# Antibody Fv mutations against Chlamydia HPr

The target is HPr from Chlamydia, a phosphocarrier protein of the bacterial phosphotransferase system. The binding site spans an extended stretch near the N-terminus, an acidic loop and the adjoining faces of two helices.

Target sequence: MSGGNDSVLHRPVEAPLMEDGELSAVFTIRNSSGIHVRPAGTIVKLFEGEECEATLTYLGKTVNARSVMSILMLGASYNGEVAVHIKGPSASRVMQKLSEVFNSGFGEL

Starting Fv: VH: QVQLVQSGAEVKKPGASVKVSCKASGYTFTSYEIHWVRQAPGQGLEWMGYIRPKSGYIKYNEKFKGKATMTSDTSASTAYMELSSLRSDDTAVYYCARYGPNSIDSLGYWGQGTTVTVSS VL: DIVMTQSPSTLSASVGDRVTITCKASQSIFSFLAWYQQKPGKAPKLLISDAFTLESGVPSRFSGSGSGTEFTLTISSLQPDDFATYFCQQGLISPLTFGQGTKLEIK

Structure prediction before any mutation:
Amino acid sequence: MSGGNDSVLHRPVEAPLMEDGELSAVFTIRNSSGIHVRPAGTIVKLFEGEECEATLTYLGKTVNARSVMSILMLGASYNGEVAVHIKGPSASRVMQKLSEVFNSGFGEL
Amino acid sequence: QVQLVQSGAEVKKPGASVKVSCKASGYTFTSYEIHWVRQAPGQGLEWMGYIRPKSGYIKYNEKFKGKATMTSDTSASTAYMELSSLRSDDTAVYYCARYGPNSIDSLGYWGQGTTVTVSS
Amino acid sequence: DIVMTQSPSTLSASVGDRVTITCKASQSIFSFLAWYQQKPGKAPKLLISDAFTLESGVPSRFSGSGSGTEFTLTISSLQPDDFATYFCQQGLISPLTFGQGTKLEIK
């Protein structure tokens, strides 16, 4: 199994919900267009209805992961690194999905 | 080892209610969501939502809001789904399920199903 | 909601055949795709998670492939126990949605 800074949560495992789970990971932006409206929308949809609090950080700016406009304001671009911080019972579920979504370049490779 | 055992078949008249139970064993009940899925006769599968027993958090498929009410009893390791104002098109097999070991979005453990028949 | 469309709806085949079943998503679901087998009167059985991860106890003649919007379930050499209905399911976002099913029948 591989692991690294920019693909931390990539292996499916049986994982119980952690009531106050707290996870952080750093992902590299692999799609040439960066985090435009479509990737931002995908990120927000992954959090919809999930029991957690989440932020994204890029170049020292931290925004709410549930707002398309806030994510767009990061200006996160190709080869940039986005830090994701998630707290709550859904942290493991969403982090695993984010890992695959980032690693696939949001389907824009 | 993980097992979900559901209550028996029900026959109801239109307008009635029914409450289906799903008793879990072989794992820590409060650590996993319980999903509900229905299958009308000869039809495909429809996801109805899930409940998190520890917090009581529920995610409903919007199609079933107002029709289904999900609850749980952590002391009995049992999840419940109540269907209200039954109509004939609520006739289906209702399954409870839990995600499996390889994905938190794939349903690896299933109850045997509860047939609910609504007839006048 | 993400619509999952399976083809074919019914497939007739003989023991020993290689069969493929296709599942298309109305938008990219990346690799968040599960395959289930269901026999009459029984609950669905999870065969494959994450498009290609074979579940424990599932025979190696089953395999999954695909990503994005198009996915395939393959049975390399059909056995009598494999005649059933097969469903795909997307796990990217709520509501979770299933394909309409593919009934695999003996020829």

All structures and effects here are computed: a prediction, not an experiment, decides each outcome. HC and LC mark residues of the binder's heavy and light chains, numbered sequentially along each chain and not by an antibody scheme. Each design is made from and compared with the template, meaning the best design so far.

1. HC Ser55→Lys. This CDR-H2 serine only grazes target Glu19 and Glu51. The bottom line is that predicted binding is essentially unaffected, and the starting Fv remains the template. The lysine reaches target Asp20 and forms a salt bridge. Such a pair may gain little once the costs of shedding water and ordering a flexible side chain are paid.

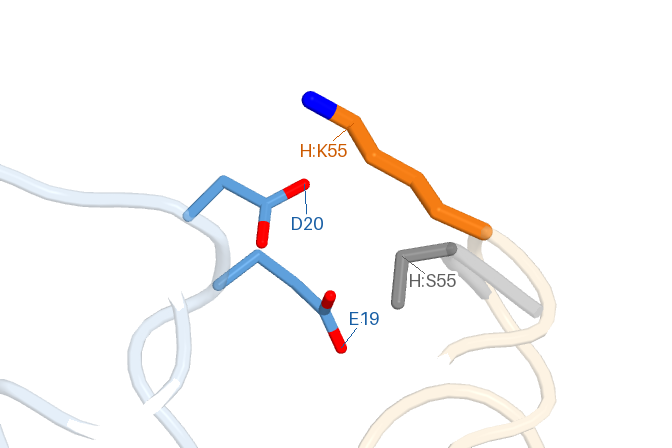
HC Ser55→Lys near target Glu19 and Asp20, with the old binder laid onto the new pose, the old side chain gray, the new one orange and target residues blue. Dashes in these pictures mark polar contacts in a single prediction; the discussion ignores those that don't recur across predictions.

2. LC Ile93→Lys. The isoleucine, in CDR-L3, rests against target Lys45. The mutation yields a binder predicted to grip the target less firmly than the template does, and it is dropped. The lysine forms a salt bridge with target Glu48, while the backbone hydrogen bond between HC Pro101 and target Glu14 disappears. The new ion pair probably fails to repay the lost nonpolar packing.

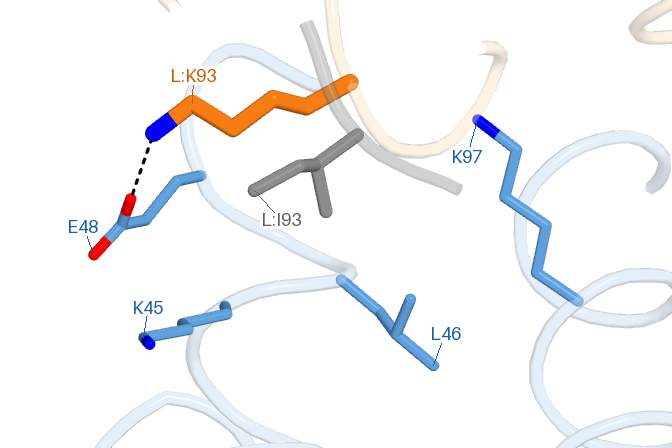
LC Ile93→Lys with target Lys45, Leu46, Glu48 and Lys97.

3. HC Arg52→Thr. This CDR-H2 arginine forms salt bridges with target Glu50 and Glu51, hydrogen-bonds to Ser90 and lies against Leu17, although it sits near the like charge of target Arg93. The predicted effect on binding is strongly negative, so the arginine stays. The variant cannot be placed reliably on the target, leaving its contacts unknown. Threonine presumably lacks both the reach and the charge to do the arginine's work.

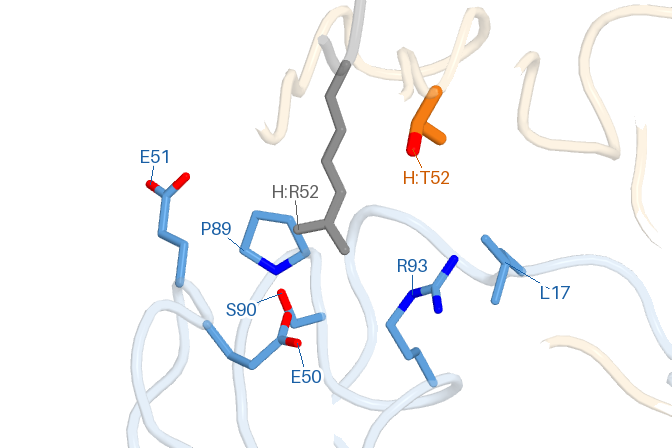
HC Arg52→Thr with target Leu17, Glu50, Glu51, Ser90 and Arg93.

4. HC Glu33→Gln. The CDR-H1 glutamate touches target Leu17 and forms a salt bridge with target Arg93. With the template as the baseline, the mutation lowers predicted affinity and is not kept. Glutamine holds Arg93 by a hydrogen bond alone. HC Arg52 gains contact with target Pro89, and HC Pro101 loses its backbone bond to target Glu14. Since glutamine and glutamate are nearly the same shape, the missing charge is the likely cause.

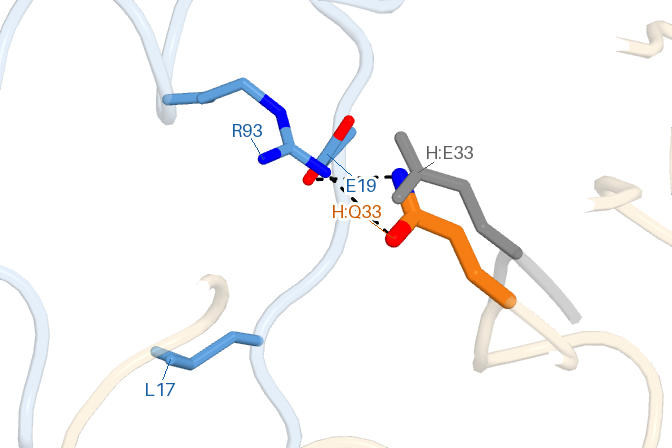
HC Glu33→Gln with target Leu17, Glu19 and Arg93.

5. HC Arg52→Ser. The arginine links target Glu50 and Glu51 with Leu17 and Ser90. The upshot is poorer predicted binding, and the template stands. Serine makes a hydrogen bond to target Glu19, which may explain why the loss is milder than with threonine, but it appears to be a weak substitute for the salt bridges.

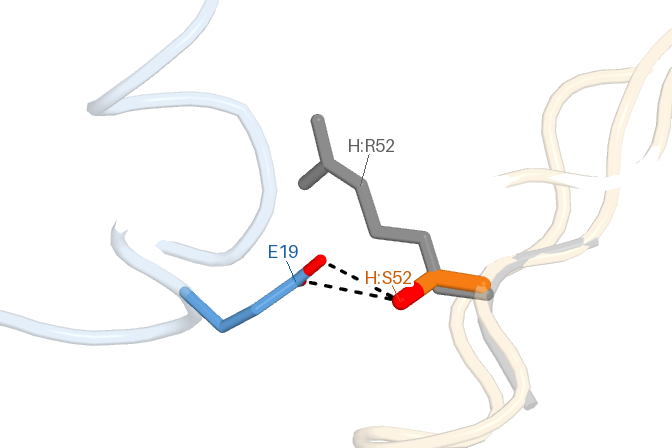
HC Arg52→Ser near target Glu19, with the old binder laid onto the new pose.

6. HC Arg52→Tyr. An aromatic ring replaces the charged group that pairs with target Glu50 and Glu51. The resulting binder is expected to grip far less firmly than the template and is set aside. No dependable bound arrangement emerges. Bulk and a hydroxyl apparently cannot stand in for a positive charge beside the acidic loop.

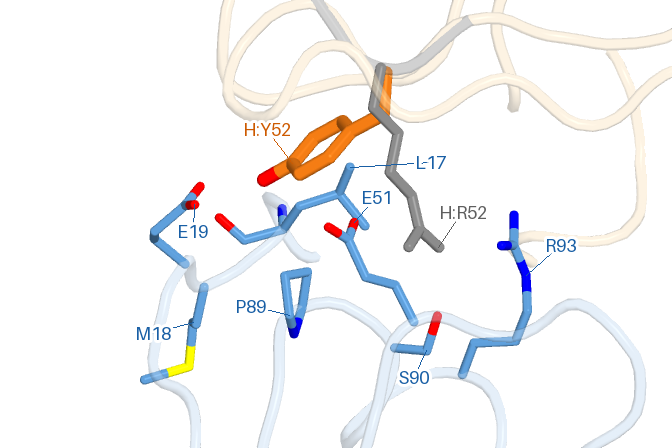
HC Arg52→Tyr, with the variant laid onto the earlier design's pose, among target Leu17, Glu19, Glu51, Ser90 and Arg93.

7. HC Ser31→Val. This CDR-H1 serine sits against target Pro16, and its backbone hydrogen-bonds to that of target Leu17. The computed effect on binding is neutral, and the serine is retained. Valine preserves both interactions, which suggests that the position works mainly through its backbone.

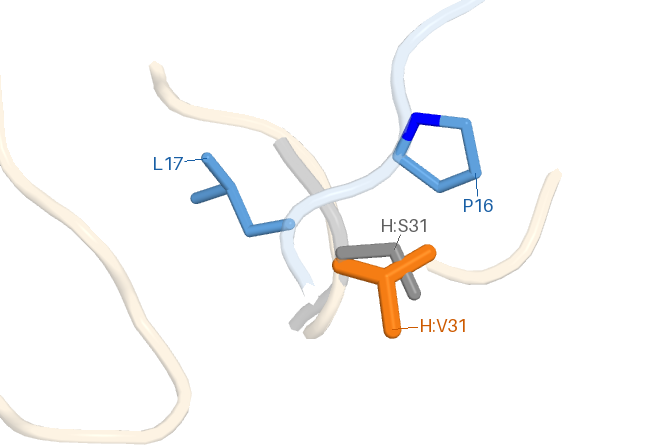
HC Ser31→Val with target Pro16 and Leu17.

8. HC Tyr50→Leu. The CDR-H2 tyrosine makes only glancing contact with target Gly49, Glu50 and Arg93. The mutation keeps predicted affinity at about the template's level and is not adopted. Leucine has no consistent contact with the target, so the ring probably contributes little in this template.

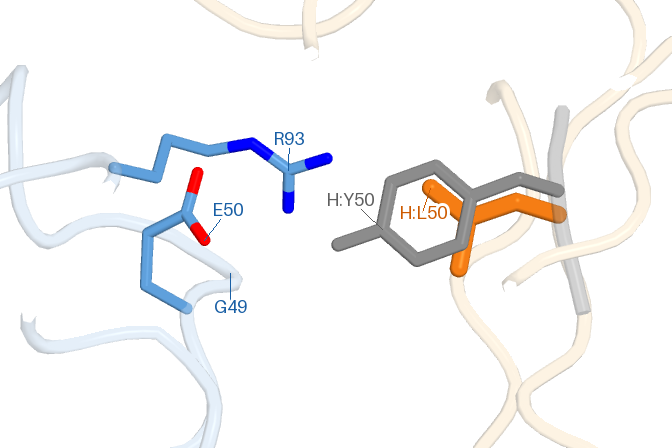
HC Tyr50→Leu with target Gly49, Glu50 and Arg93.

9. HC Tyr57→Phe. This CDR-H2 tyrosine lies against target Glu51 and hydrogen-bonds to the backbone of target Gly49. The net result is improved predicted binding, and the design becomes the template. Phenylalanine keeps the Glu51 contact and gives up the hydrogen bond. Meanwhile HC Arg52 gains contact with target Pro89, and HC Lys59 bonds to the backbone of target Glu48. Removing the hydroxyl may let CDR-H2 settle more comfortably against the acidic loop.

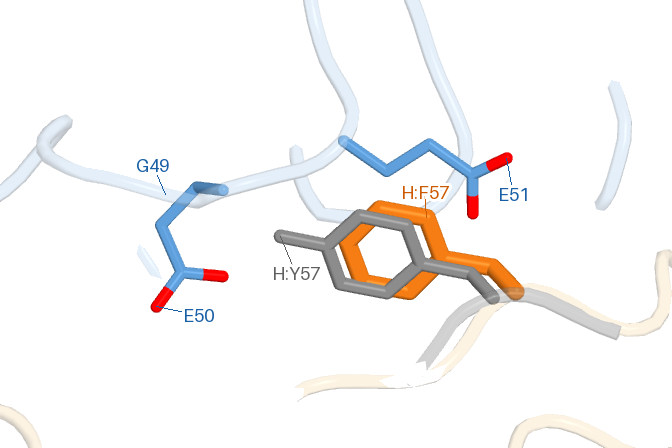
HC Tyr57→Phe with target Gly49, Glu50 and Glu51.

10. HC Arg52→Phe. In the new template, the arginine contacts target Leu17 and Pro89, pairs with Glu51 and bonds to Ser90, still close to Arg93. The mutation yields a binder modelled to hold the target much less firmly, and it is discarded. The ring meets target Met18 instead, and the Fv shifts. HC Ser31 and HC Lys59 lose their bonds to the target backbone, and HC Tyr32 leaves target Pro16. The arginine therefore seems to help position the binder as a whole.

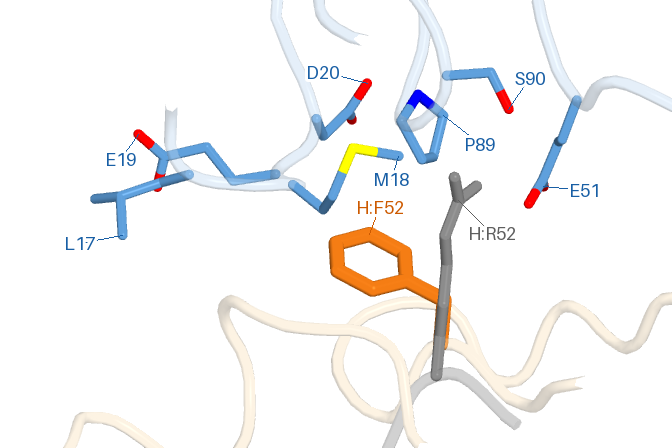
HC Arg52→Phe with target Leu17, Met18, Glu51, Pro89 and Ser90.

11. LC Phe30→His. This CDR-L1 phenylalanine covers a largely nonpolar patch made of target Thr42, Val101 and Phe106. The predicted effect on binding is negative, so phenylalanine stays. Histidine keeps only Val101 from that patch and adds a hydrogen bond to target Ser104, while HC Lys59 loses its bond to target Glu48. A smaller, more polar ring is probably a poorer match for this surface.

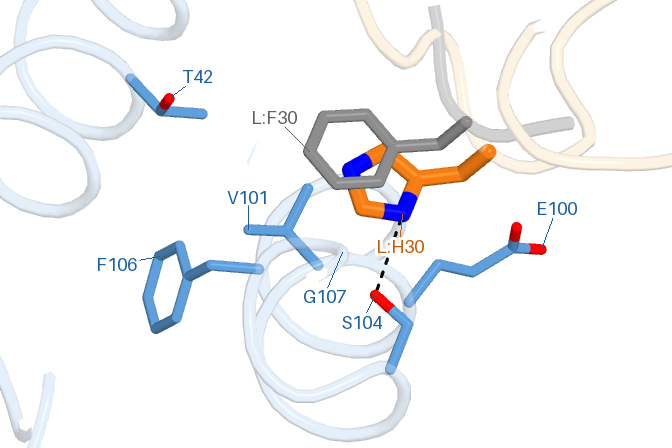
LC Phe30→His with target Thr42, Val101, Ser104 and Phe106.

12. HC Glu33→Tyr. The glutamate's contact in this template is its salt bridge with target Arg93. Against that baseline, the mutation sharply lowers predicted affinity and is rejected. Tyrosine lies against target Leu17 and bonds to target Ser90. HC Arg52 gives up Ser90, moves away from Arg93 and pairs with target Glu19. HC Tyr50 and HC Ser55 gain hydrogen bonds to the acidic loop, while HC Lys59 loses its own. As with glutamine, the lost charge probably matters, and the ring may add to the cost by displacing HC Arg52.

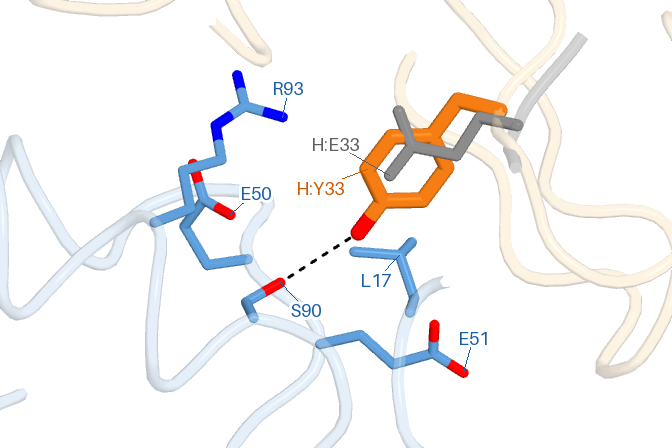
HC Glu33→Tyr with target Leu17, Glu50, Glu51, Ser90 and Arg93.

13. HC Arg52→Pro. Proline replaces the side chain that reaches target Leu17, Glu51, Pro89 and Ser90. The bottom line is far poorer predicted binding, and the template is unchanged. Proline finds no stable partner, and the Fv moves on the target. LC Phe30 picks up target Gly107 and LC Asp50 picks up target His10, but the hydrogen bonds from HC Lys59 to target Glu48 and from LC Ser31 to target Glu100 are lost. Besides removing the arginine's contacts, proline may strain the CDR-H2 backbone.

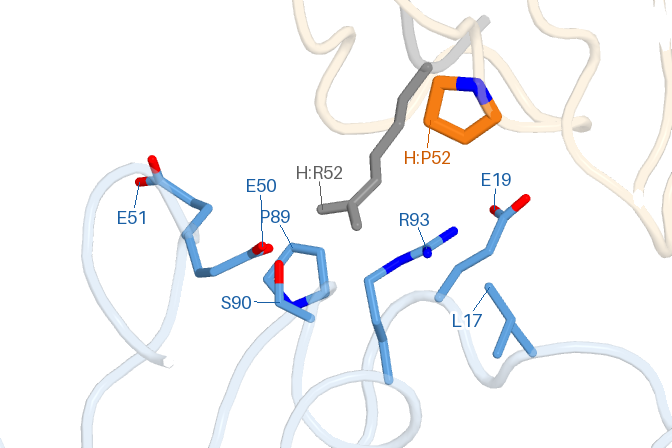
HC Arg52→Pro with target Leu17, Glu51, Pro89, Ser90 and Arg93.

14. HC Arg52→Trp. The largest aromatic side chain replaces the arginine that bridges target Glu51 and Ser90. This binder is predicted to grip far less firmly than the template and is not carried forward. Tryptophan lies against target Met18, Glu19 and Pro89. HC Ser31 loses its backbone bond to target Leu17, HC Tyr32 its contact with target Pro16, and LC Ser31 its bond to target Glu100. Nonpolar packing seems unable to replace the arginine's charge and hydrogen bonding.

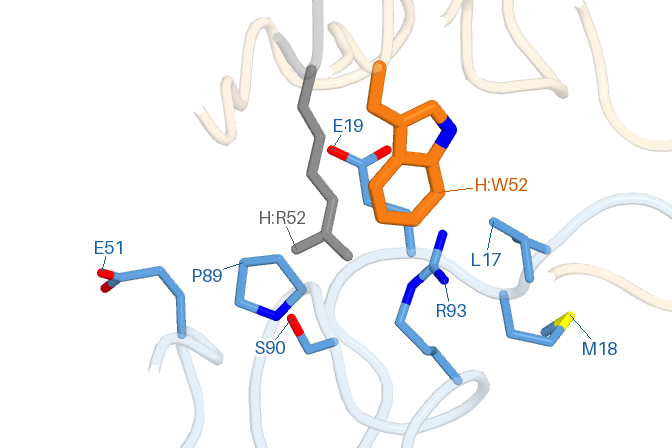
HC Arg52→Trp with target Leu17, Met18, Glu19, Glu51 and Pro89.

15. LC Phe32→Tyr. This CDR-L1 ring rests on target Lys97 and Glu100, along one helix. The computed effect on binding is positive, and the mutation joins HC Phe57 in the template. Tyrosine touches the same residues and makes no new hydrogen bond to the target. Elsewhere, HC Tyr50 bonds to the backbone of target Gly49, and target Glu51 gains packing from HC Arg52 and a hydrogen bond from HC Ser55. In exchange, HC Lys59 loses its bond to target Glu48, HC Asp105 its salt bridge with target Arg93, and LC Phe30 its contact with target Phe106. A hydroxyl may suit the charged surroundings, but the local contacts do not explain the gain.

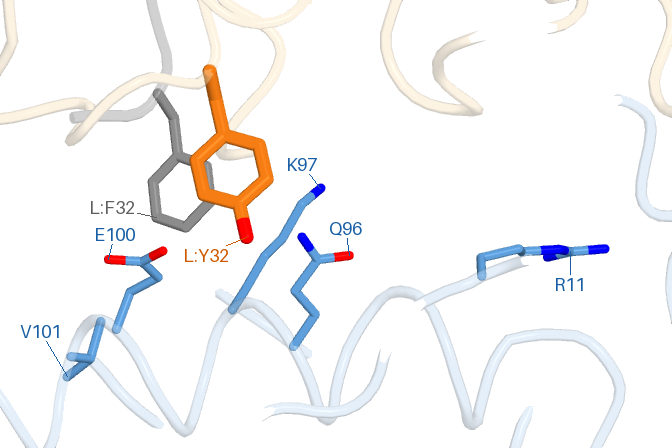
LC Phe32→Tyr with target Arg11, Gln96, Lys97, Glu100 and Val101.

16. LC Ser94→Tyr. This CDR-L3 serine scarcely reaches target Glu48 and Gly49. Relative to the template, the mutation raises predicted affinity and is kept. Tyrosine lies across target Gly49 and Glu50 and hydrogen-bonds to target Arg93. HC Tyr32 loses a bond to the backbone of target Glu14, while HC Phe57 and HC Tyr99 lose contact with target Glu50 and Leu17, respectively. The ring probably fills space that serine leaves empty, outweighing those losses.

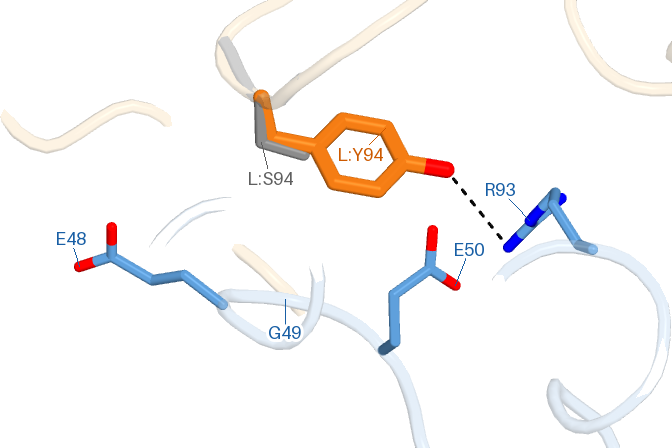
LC Ser94→Tyr with target Glu48, Gly49, Glu50 and Arg93.

The best design overall is design 16, which carries HC Tyr57→Phe + LC Phe32→Tyr + LC Ser94→Tyr. It is predicted to bind far better than the starting Fv, and its interface is modelled with confidence.

Final Fv: VH: QVQLVQSGAEVKKPGASVKVSCKASGYTFTSYEIHWVRQAPGQGLEWMGYIRPKSGFIKYNEKFKGKATMTSDTSASTAYMELSSLRSDDTAVYYCARYGPNSIDSLGYWGQGTTVTVSS VL: DIVMTQSPSTLSASVGDRVTITCKASQSIFSYLAWYQQKPGKAPKLLISDAFTLESGVPSRFSGSGSGTEFTLTISSLQPDDFATYFCQQGLIYPLTFGQGTKLEIK

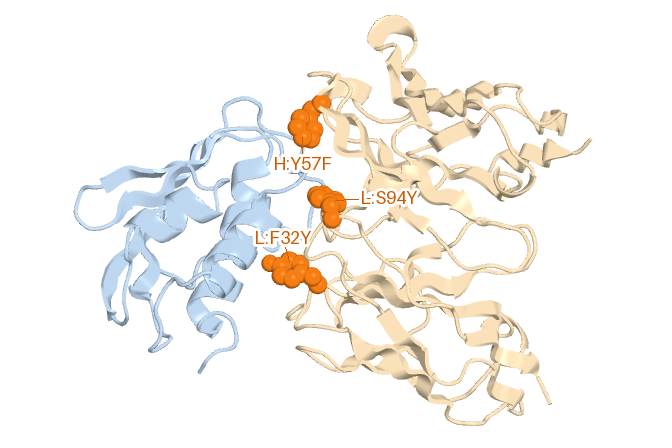
The whole final complex, with the target pale blue, the binder pale orange and the side chains that differ from the start as orange spheres.

The predictions favor a binder that matches the neighbouring charges of target Glu51 and Arg93, with arginine at HC position 52 and glutamate at HC position 33. Every replacement tried at either position lowers predicted binding. Around this core, HC Ser31, Tyr32, Arg98 and Tyr99 hold the target stretch from Glu14 to Leu17, while HC Asp105 and the backbones of LC Gly91 and Leu92 hold target Lys97. Of these supporting residues only HC Ser31 is varied, so the importance of the rest is inferred from contacts.

Elsewhere the predictions favor aromatic rings whose polarity suits the spot: phenylalanine at HC position 57 against the acidic loop, phenylalanine at LC position 30 by target Val101, tyrosine at LC position 32 over target Lys97 and Glu100, and tyrosine at LC position 94, within reach of target Arg93. The mutations tried at HC positions 31, 50 and 55 make little predicted difference. The changes to avoid are removing either core charge, putting a ring in its place, and trading the nonpolar packing of LC Phe30 or LC Ile93 for a new hydrogen bond or salt bridge.